# Tuning a minibinder against a DUF6968 protein

The target is a DUF6968 domain-containing protein from Hyphomicrobiales: MIMLTHTLFLNRPEGEIRIEIRIHKPAPKDGCWACAFEIDWPEETKTMSGAGVDALQALVVSLQMIGVQIYTSSYHHDGALRAYEGQEGYGFPVSRNVRDMLIGVDKIYL

The starting binder has 85 residues: SNPILRQFEAYQEFIKQGPGAGSDAYFSIQIEELGKIVEEAVKDPDVDLEEVEEGIEELLEELEDKLSPKNEKALEELLEKVRKR

Predicted complex (target, then binder):
């Protein structure tokens, strides 16, 4: 069950491509909680799950996993990816040990 | 440095963030996700696999008293994949 979506924009010579991120409602799984997500990269959809002892922790972990996926992607590396007009940053946190990669509003507020 | 290695380091941290006692299901899910990253790492000639190997060994040591036999075996299988390359 999709709980929310977020859109990134990838600049290409032939035009702008929308990259949908889908975050599923955290759900119980075998004595913990899992929060599935998908990132619709042009080559293939990345599907993963964060885990937690409750729904909130599973969600927070999944948000951080998404941030890591974005910042370690070639699309970020190539400088072609954005979330917001006229700003750097994508709106997702990352794990503590990868915070050095953050730019813009992510570095300032997250 | 290498984006896949940075991704591995981040997911190594995610596994360790679990609650003090950590549930079996929690570790199972997180080890599965780490496995996806390890599969990409072994295919990339620019990844320093010694760093990945050391990271998995660290997880086995730090989580020694928290992992079920099944989850311990899953991490050991990832370690073998790295060593075989």
């Amino acid at each position: 069950m999709i709980m929310l979506t977020h859109t990134l924009f990838l600049n290409r010579p032939e035009g702008e491509i929308r990259i949908e991120i889908r975050i599923h409602k955290p759900a119980p799984k075998d004595g913990c909680w899992a929060c599935a997500f998908e990132i619709d990269w042009p080559e293939e959809t990345k599907t993963m799950s964060g885990a937690g002892v409750d729904a909130l922790q599973a969600l927070v972990v999944s948000l951080q996993m998404i941030g890591v996926q974005i910042y370690t992607s070639s699309y970020h590396h190539d400088g072609a990816l954005r979330a917001y007009e006229g700003q750097e940053g994508y709106g997702f946190p990352v794990s503590r040990n990868v915070r050095d990669m953050l730019i813009g509003v992510d570095k300032i507020y997250l | 440095s290498n984006p896949i290695l940075r991704q591995f380091e981040a997911y190594q941290e995610f596994i360790k963030q679990g609650p003090g006692a950590g549930s079996d299901a929690y570790f199972s899910i997180q080890i599965e996700e780490l496995g996806k990253i390890v599969e990409e790492a072994v295919k990339d000639p620019d990844v320093d696999l010694e760093e990945v190997e050391e990271g998995i060994e660290e997880l086995l040591e730090e989580l020694e008293d928290k992992l079920s036999p099944k989850n311990e075996k899953a991490l050991e299988e990832l370690l073998e994949k790295v060593r075989k390359r």

The target site combines helical residues (including Met65, Val68, Gln69 and Thr72), a strand from Lys46 to Gly52, and loops around Asp30 and Asn97. All structures and outcomes here are computed, and none is confirmed by experiment.

Each round mutates the running best, and mutations carry forward only when the variant outperforms it. Below, residues are the binder's unless marked as the target's.

## Round 1: glutamate 9 to phenylalanine, tyrosine 26 to phenylalanine

Glu9's backbone hydrogen-bonds to target Asn97, and Tyr26 rests on target Ala51 and Gly52. What do two phenylalanines do?

Result: Predicted binding is essentially unchanged. Phe9 keeps the backbone bond, which needs no particular side chain, and Phe26 still meets target Ala51, suggesting the hydroxyl is dispensable.

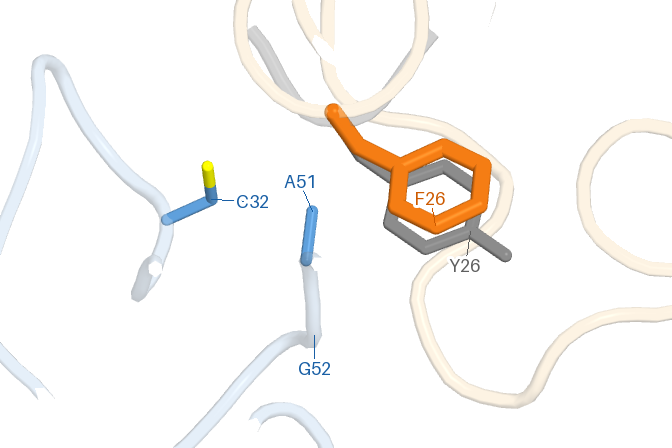
Tyrosine 26 (gray) to phenylalanine (orange), with target Cys32, Ala51 and Gly52 in blue. In every panel, a dashed line is a polar contact in that particular model; the discussion ignores those that don't recur across predictions.

## Round 2: glutamine 7 to histidine, alanine 25 to arginine

Gln7 touches target Val68 and hydrogen-bonds to target Gln69 and Thr72, while Ala25 meets target Asp30. How do bulkier residues fare?

Result: The variant underperforms badly in silico. It cannot be placed reliably on the target, so no contacts explain the loss.

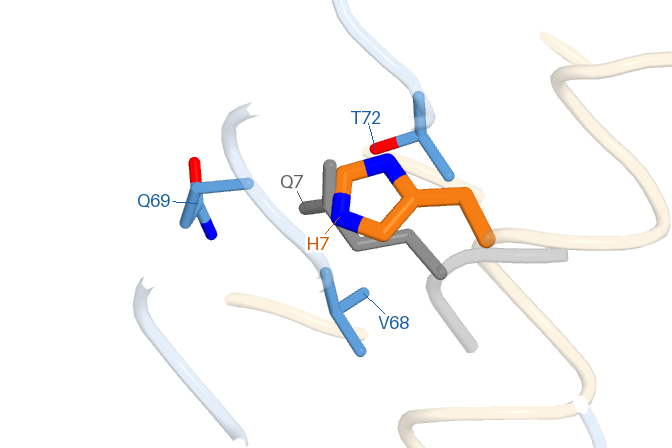
Glutamine 7 to histidine, beside target Val68, Gln69 and Thr72.

## Round 3: arginine 6 to leucine, isoleucine 29 to glutamine, glutamate 33 to aspartate

Arg6 forms a salt bridge with target Asp100, Ile29 touches target Lys29 and Ala51, and Glu33 bonds to the backbone of target Ser49. What follows from replacing all three?

Result: The mutations are predicted to impair binding. Gln29 hydrogen-bonds to target Lys29, but Leu6 loses the salt bridge and the shorter Asp33 loses the strand bond. Either loss could contribute.

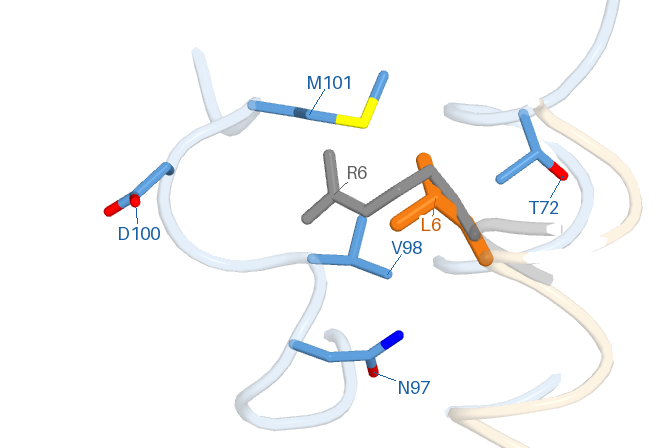
Arginine 6 to leucine, near target Thr72, Asn97 and Asp100.

## Round 4: proline 3 to glutamine, arginine 6 to lysine, tyrosine 26 to arginine

Pro3 touches target Thr72, Arg6 pairs with target Asp100, and Tyr26 lies against the strand. Does this polar trio shift the balance?

Result: The design holds level in silico. Lys6 lacks the salt bridge, but Gln3 reaches target His77 and Arg26 reaches target Cys32, perhaps compensating.

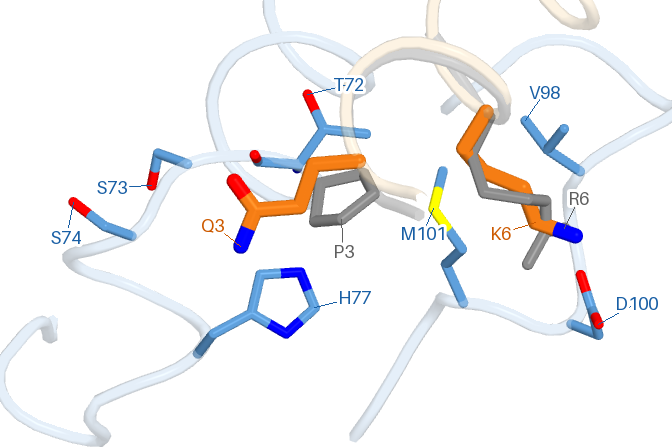
Arginine 6 to lysine and proline 3 to glutamine, near target Thr72, His77 and Asp100.

## Round 5: glutamate 13 to proline, glutamine 30 to histidine

Glu13 forms a salt bridge with target Arg96, and Gln30 touches target Ala51. What happens with rings at these helical positions?

Result: Predicted binding hardly moves. Pro13 trades the bridge for contact with target Asn97, while His30 bonds to the backbone of target Ala51. Gains and losses may cancel.

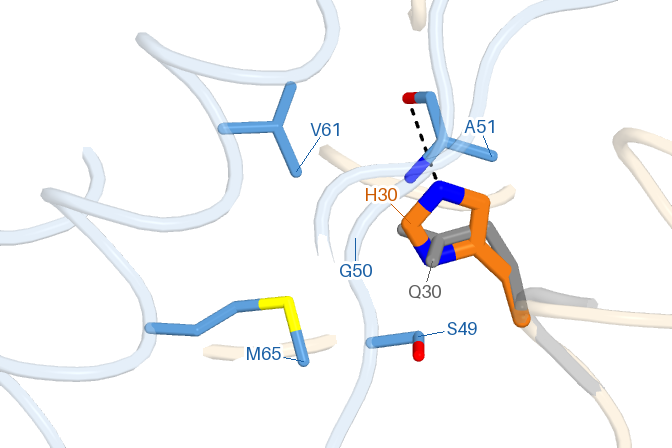
Glutamine 30 to histidine, beside target Gly50 and Ala51.

## Round 6: glutamine 7 to leucine, tyrosine 26 to phenylalanine

Gln7 hydrogen-bonds to target Gln69 and Thr72, and Tyr26 covers target Ala51 and Gly52. What if both lose their polar groups?

Result: The pair is predicted to improve binding, giving a new running best. Leu7 lies against target Val68, Gln69 and Thr72, and Phe26 adds target Cys32. Nonpolar packing plausibly repays the lost hydrogen bonds, though neither mutation is tested alone.

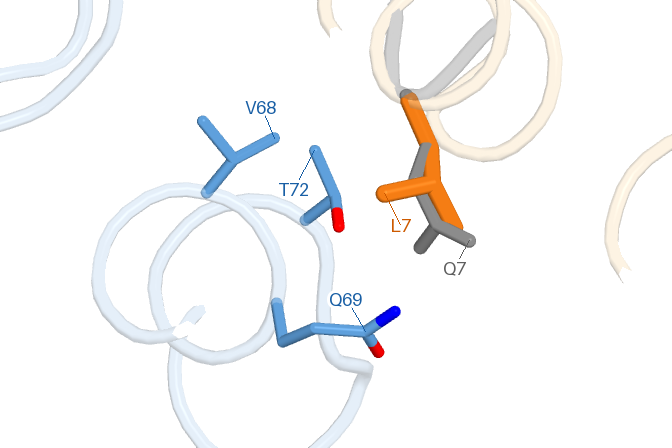
Glutamine 7 to leucine, beside target Val68, Gln69 and Thr72.

## Round 7: glutamine 17 to leucine, serine 23 to proline, alanine 25 to serine

Gln17 and Ser23 have no consistent target partners, while Ala25 touches target Asp30. How does this edge of the interface respond?

Result: This is a poorer predicted binder. Yet Leu17 grazes target Arg96, Pro23 meets target Gly31 and Cys32, and Ser25 bonds to the backbone of target Lys29 and Asp30. These contacts do not explain the decline.

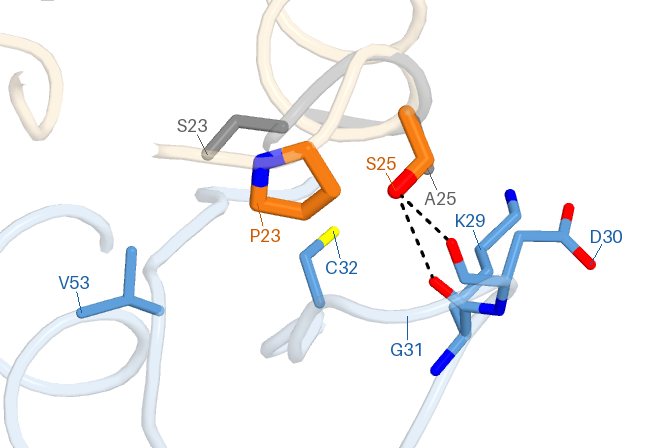
Alanine 25 to serine and serine 23 to proline, along target Lys29 to Cys32.

## Round 8: proline 3 to threonine, phenylalanine 26 to isoleucine

Pro3 touches target Thr72, and Phe26 covers target Cys32, Ala51 and Gly52. Do branched side chains suit these spots?

Result: The variant underperforms in silico. Both positions keep their partners and add interactions, but Leu7 leaves target Val68 and Ala25 leaves target Asp30, hinting at a less favorable seating.

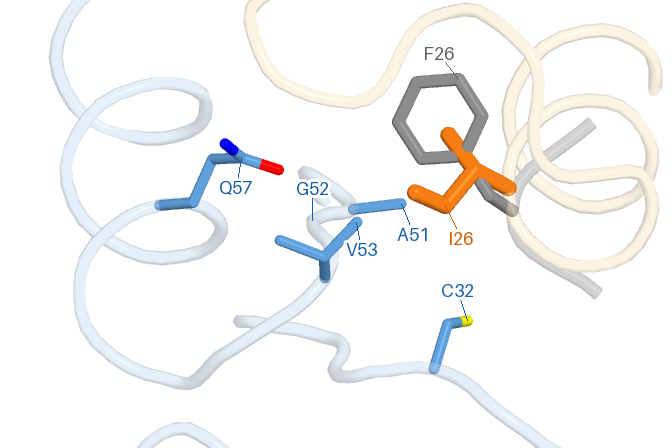
Phenylalanine 26 to isoleucine, near target Cys32, Ala51, Gly52 and Val53.

## Round 9: isoleucine 15 to valine, alanine 21 to glycine, leucine 34 to tyrosine

None of these residues consistently touches the target. Does changing them matter?

Result: The variant outperforms the running best in silico and replaces it. The new residues also lack steady contacts, but Ile37 now meets target Met48, while Leu7 loses target Val68 and Gln69. The effect is presumably indirect, perhaps through how the helices settle.

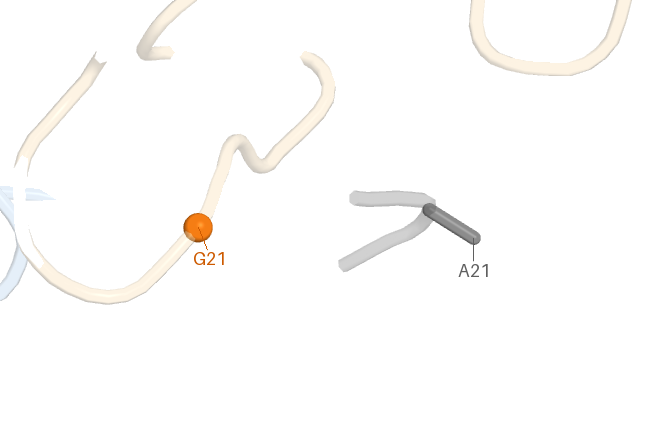
Alanine 21 to glycine, with the old binder overlaid on the new pose and no target residue close enough to draw.

## Round 10: tyrosine 11 to methionine, glutamate 40 to aspartate

Tyr11 contacts target Met48, Met65, Val68 and Gln69, with hydrogen bonds to the target helix. Glu40 pairs with target Lys46. Can a flexible chain and a shorter acid serve?

Result: The pair is predicted to diminish binding sharply. Asp40 keeps the salt bridge, whereas Met11 retains only the methionine contacts, so losing the ring and hydroxyl is the likelier cause.

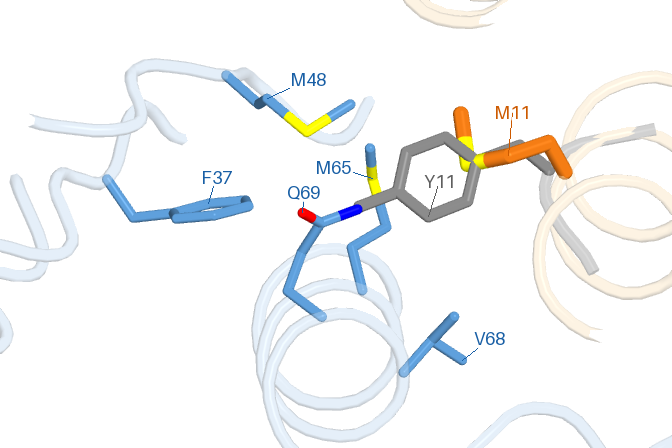
Tyrosine 11 to methionine, among target Met48, Met65, Val68 and Gln69.

## Round 11: phenylalanine 14 to methionine, isoleucine 37 to leucine

Phe14 sits against target Gln64, Met65, Val68 and Ser95, and Ile37 against target Met48. Are hydrophobic residues interchangeable here?

Result: This is a far poorer predicted binder. Met14 keeps only target Gln64 and Met65, and Leu37 merely brushes target Gln69. Thinner packing at either position may be responsible.

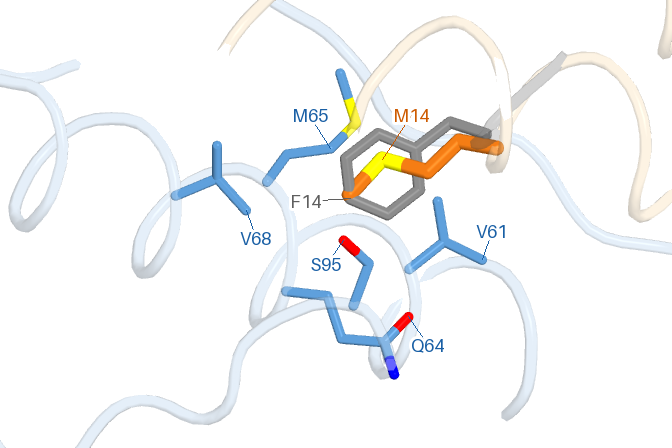
Phenylalanine 14 to methionine, among target Gln64, Met65, Val68 and Ser95.

## Round 12: glutamate 9 to aspartate, tyrosine 11 to isoleucine

Glu9's backbone bonds to target Asn97, while Tyr11 spans the target's strand and helix. How do more compact residues compare?

Result: The variant underperforms heavily in silico. Asp9 preserves its bond, but Ile11 reaches only target Met65, again suggesting that tyrosine's length and hydrogen bonding matter.

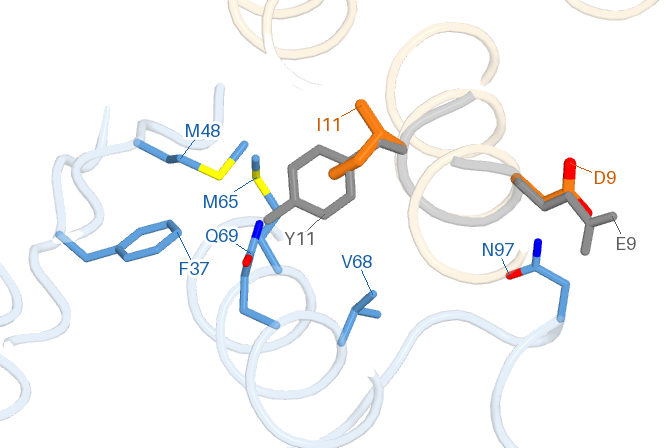
Tyrosine 11 to isoleucine and glutamate 9 to aspartate, with target Met48, Met65 and Asn97.

## Round 13: phenylalanine 14 to histidine, lysine 36 to threonine

Phe14 lies on the target helix, and Lys36 bonds to the backbone of target Thr47. What do a polar ring and a shorter chain bring?

Result: They are predicted to impair binding severely. His14 hydrogen-bonds to target Ser95 but leaves target Val68, and Thr36 loses the strand bond. That lost bond, or burying a polar ring, may be costly.

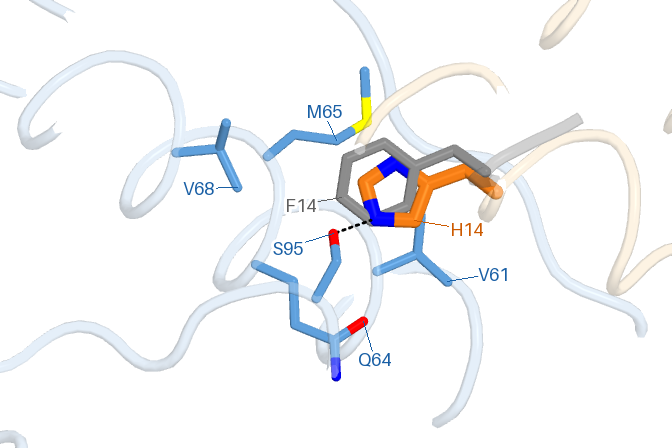
Phenylalanine 14 to histidine, near target Val61, Met65 and Ser95.

## Round 14: arginine 6 to serine, alanine 10 to tyrosine, serine 23 to arginine

Arg6 pairs with target Asp100, Ala10 faces target Val68, and Ser23 skims target Gly31 and Cys32. What does redistributing bulk do?

Result: The design is a much poorer predicted binder, with no dependable bound arrangement. Crowding by Tyr10 is one possible cause, but the mutations cannot be separated.

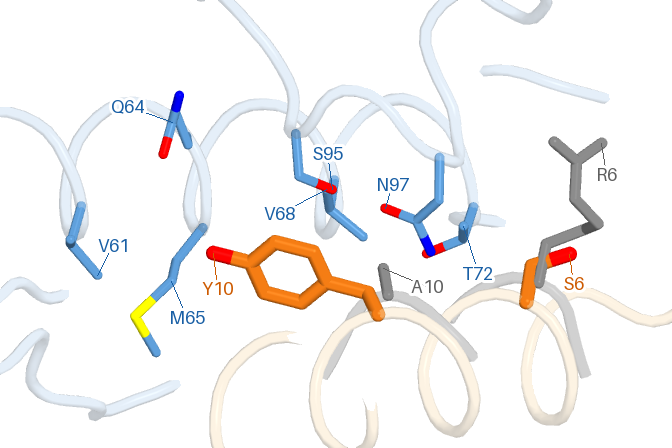
Alanine 10 to tyrosine and arginine 6 to serine, near target Val68, Thr72 and Asn97.

## Round 15: leucine 7 to proline, glutamine 30 to serine

Leu7 touches target Thr72, and Gln30 bonds to the backbone of target Ala51. How do smaller replacements fare?

Result: They are predicted to diminish binding greatly. Pro7 still meets target Thr72, but Pro3 loses its contacts and Ser30 lacks the strand bond. Proline may distort the helix, and serine may be too short.

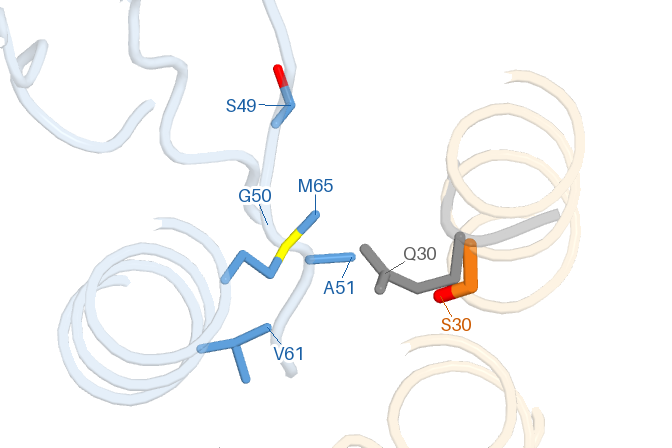
Glutamine 30 to serine, beside target Ser49, Gly50 and Ala51.

## Round 16: proline 19 to lysine, alanine 25 to serine

Pro19 touches target Gln57, and Ala25 touches target Asp30 and Cys32. What happens when both become polar?

Result: The mutations are predicted to boost binding and join the running best. Lys19 has no steady partner, while Ser25 bonds to the backbone of target Asp30. That bond may help, but it also appears in round 7's poorer variant, so the accompanying mutations probably matter.

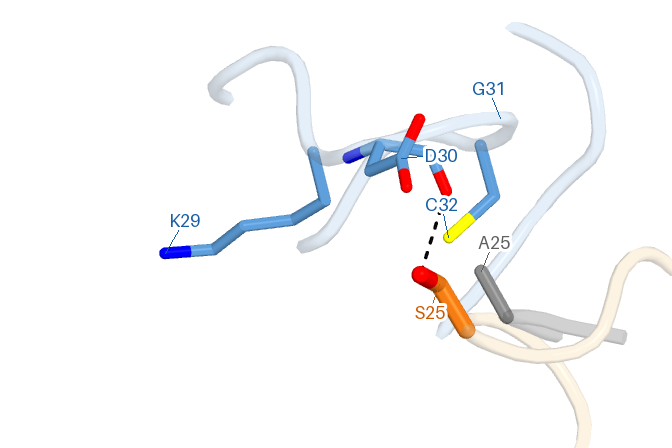
Alanine 25 to serine, along target Lys29 to Cys32.

## The final design

The best design overall combines rounds 6, 9 and 16: SNPILRLFEAYQEFVKQGKGGGSDSFFSIQIEEYGKIVEEAVKDPDVDLEEVEEGIEELLEELEDKLSPKNEKALEELLEKVRKR

It is a far better predicted binder than the start, with a confidently modelled interface.

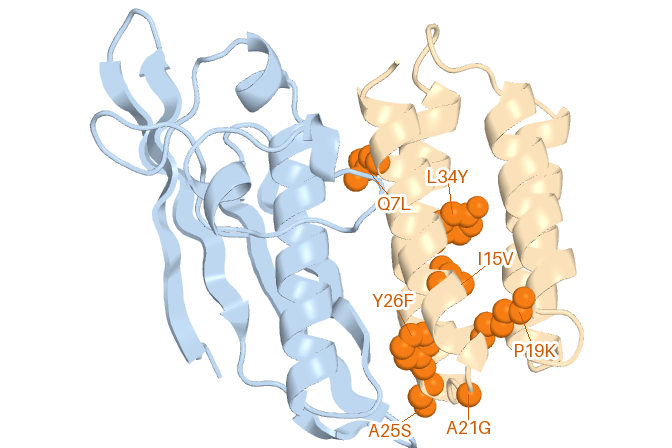
The final complex, with the target pale blue, the binder pale orange and mutated side chains as orange spheres.

## What this target wants

On the binder's first helix, the predictions favor an aromatic core: Tyr11 reaching across target Met48 and Met65 to hydrogen-bond with target Gln69, and Phe14 against target Gln64 and Met65. Around it, the favored design has nonpolar Leu7, small Ala10, and Arg6 paired with target Asp100, though lysine is tolerated there in one combination.

On the second helix, they favor Phe26 over target Ala51 and Gly52, and polar side chains long enough to bond with the strand's backbone: Gln30, Glu33 and Lys36. Positions outside the interface also merit exploring.

The predictions argue against replacing Tyr11 or Phe14 with smaller residues, shortening the strand-binding side chains, and placing proline at 7 or bulk at 10. Because mutations always come in groups here, each single-position lesson remains an inference.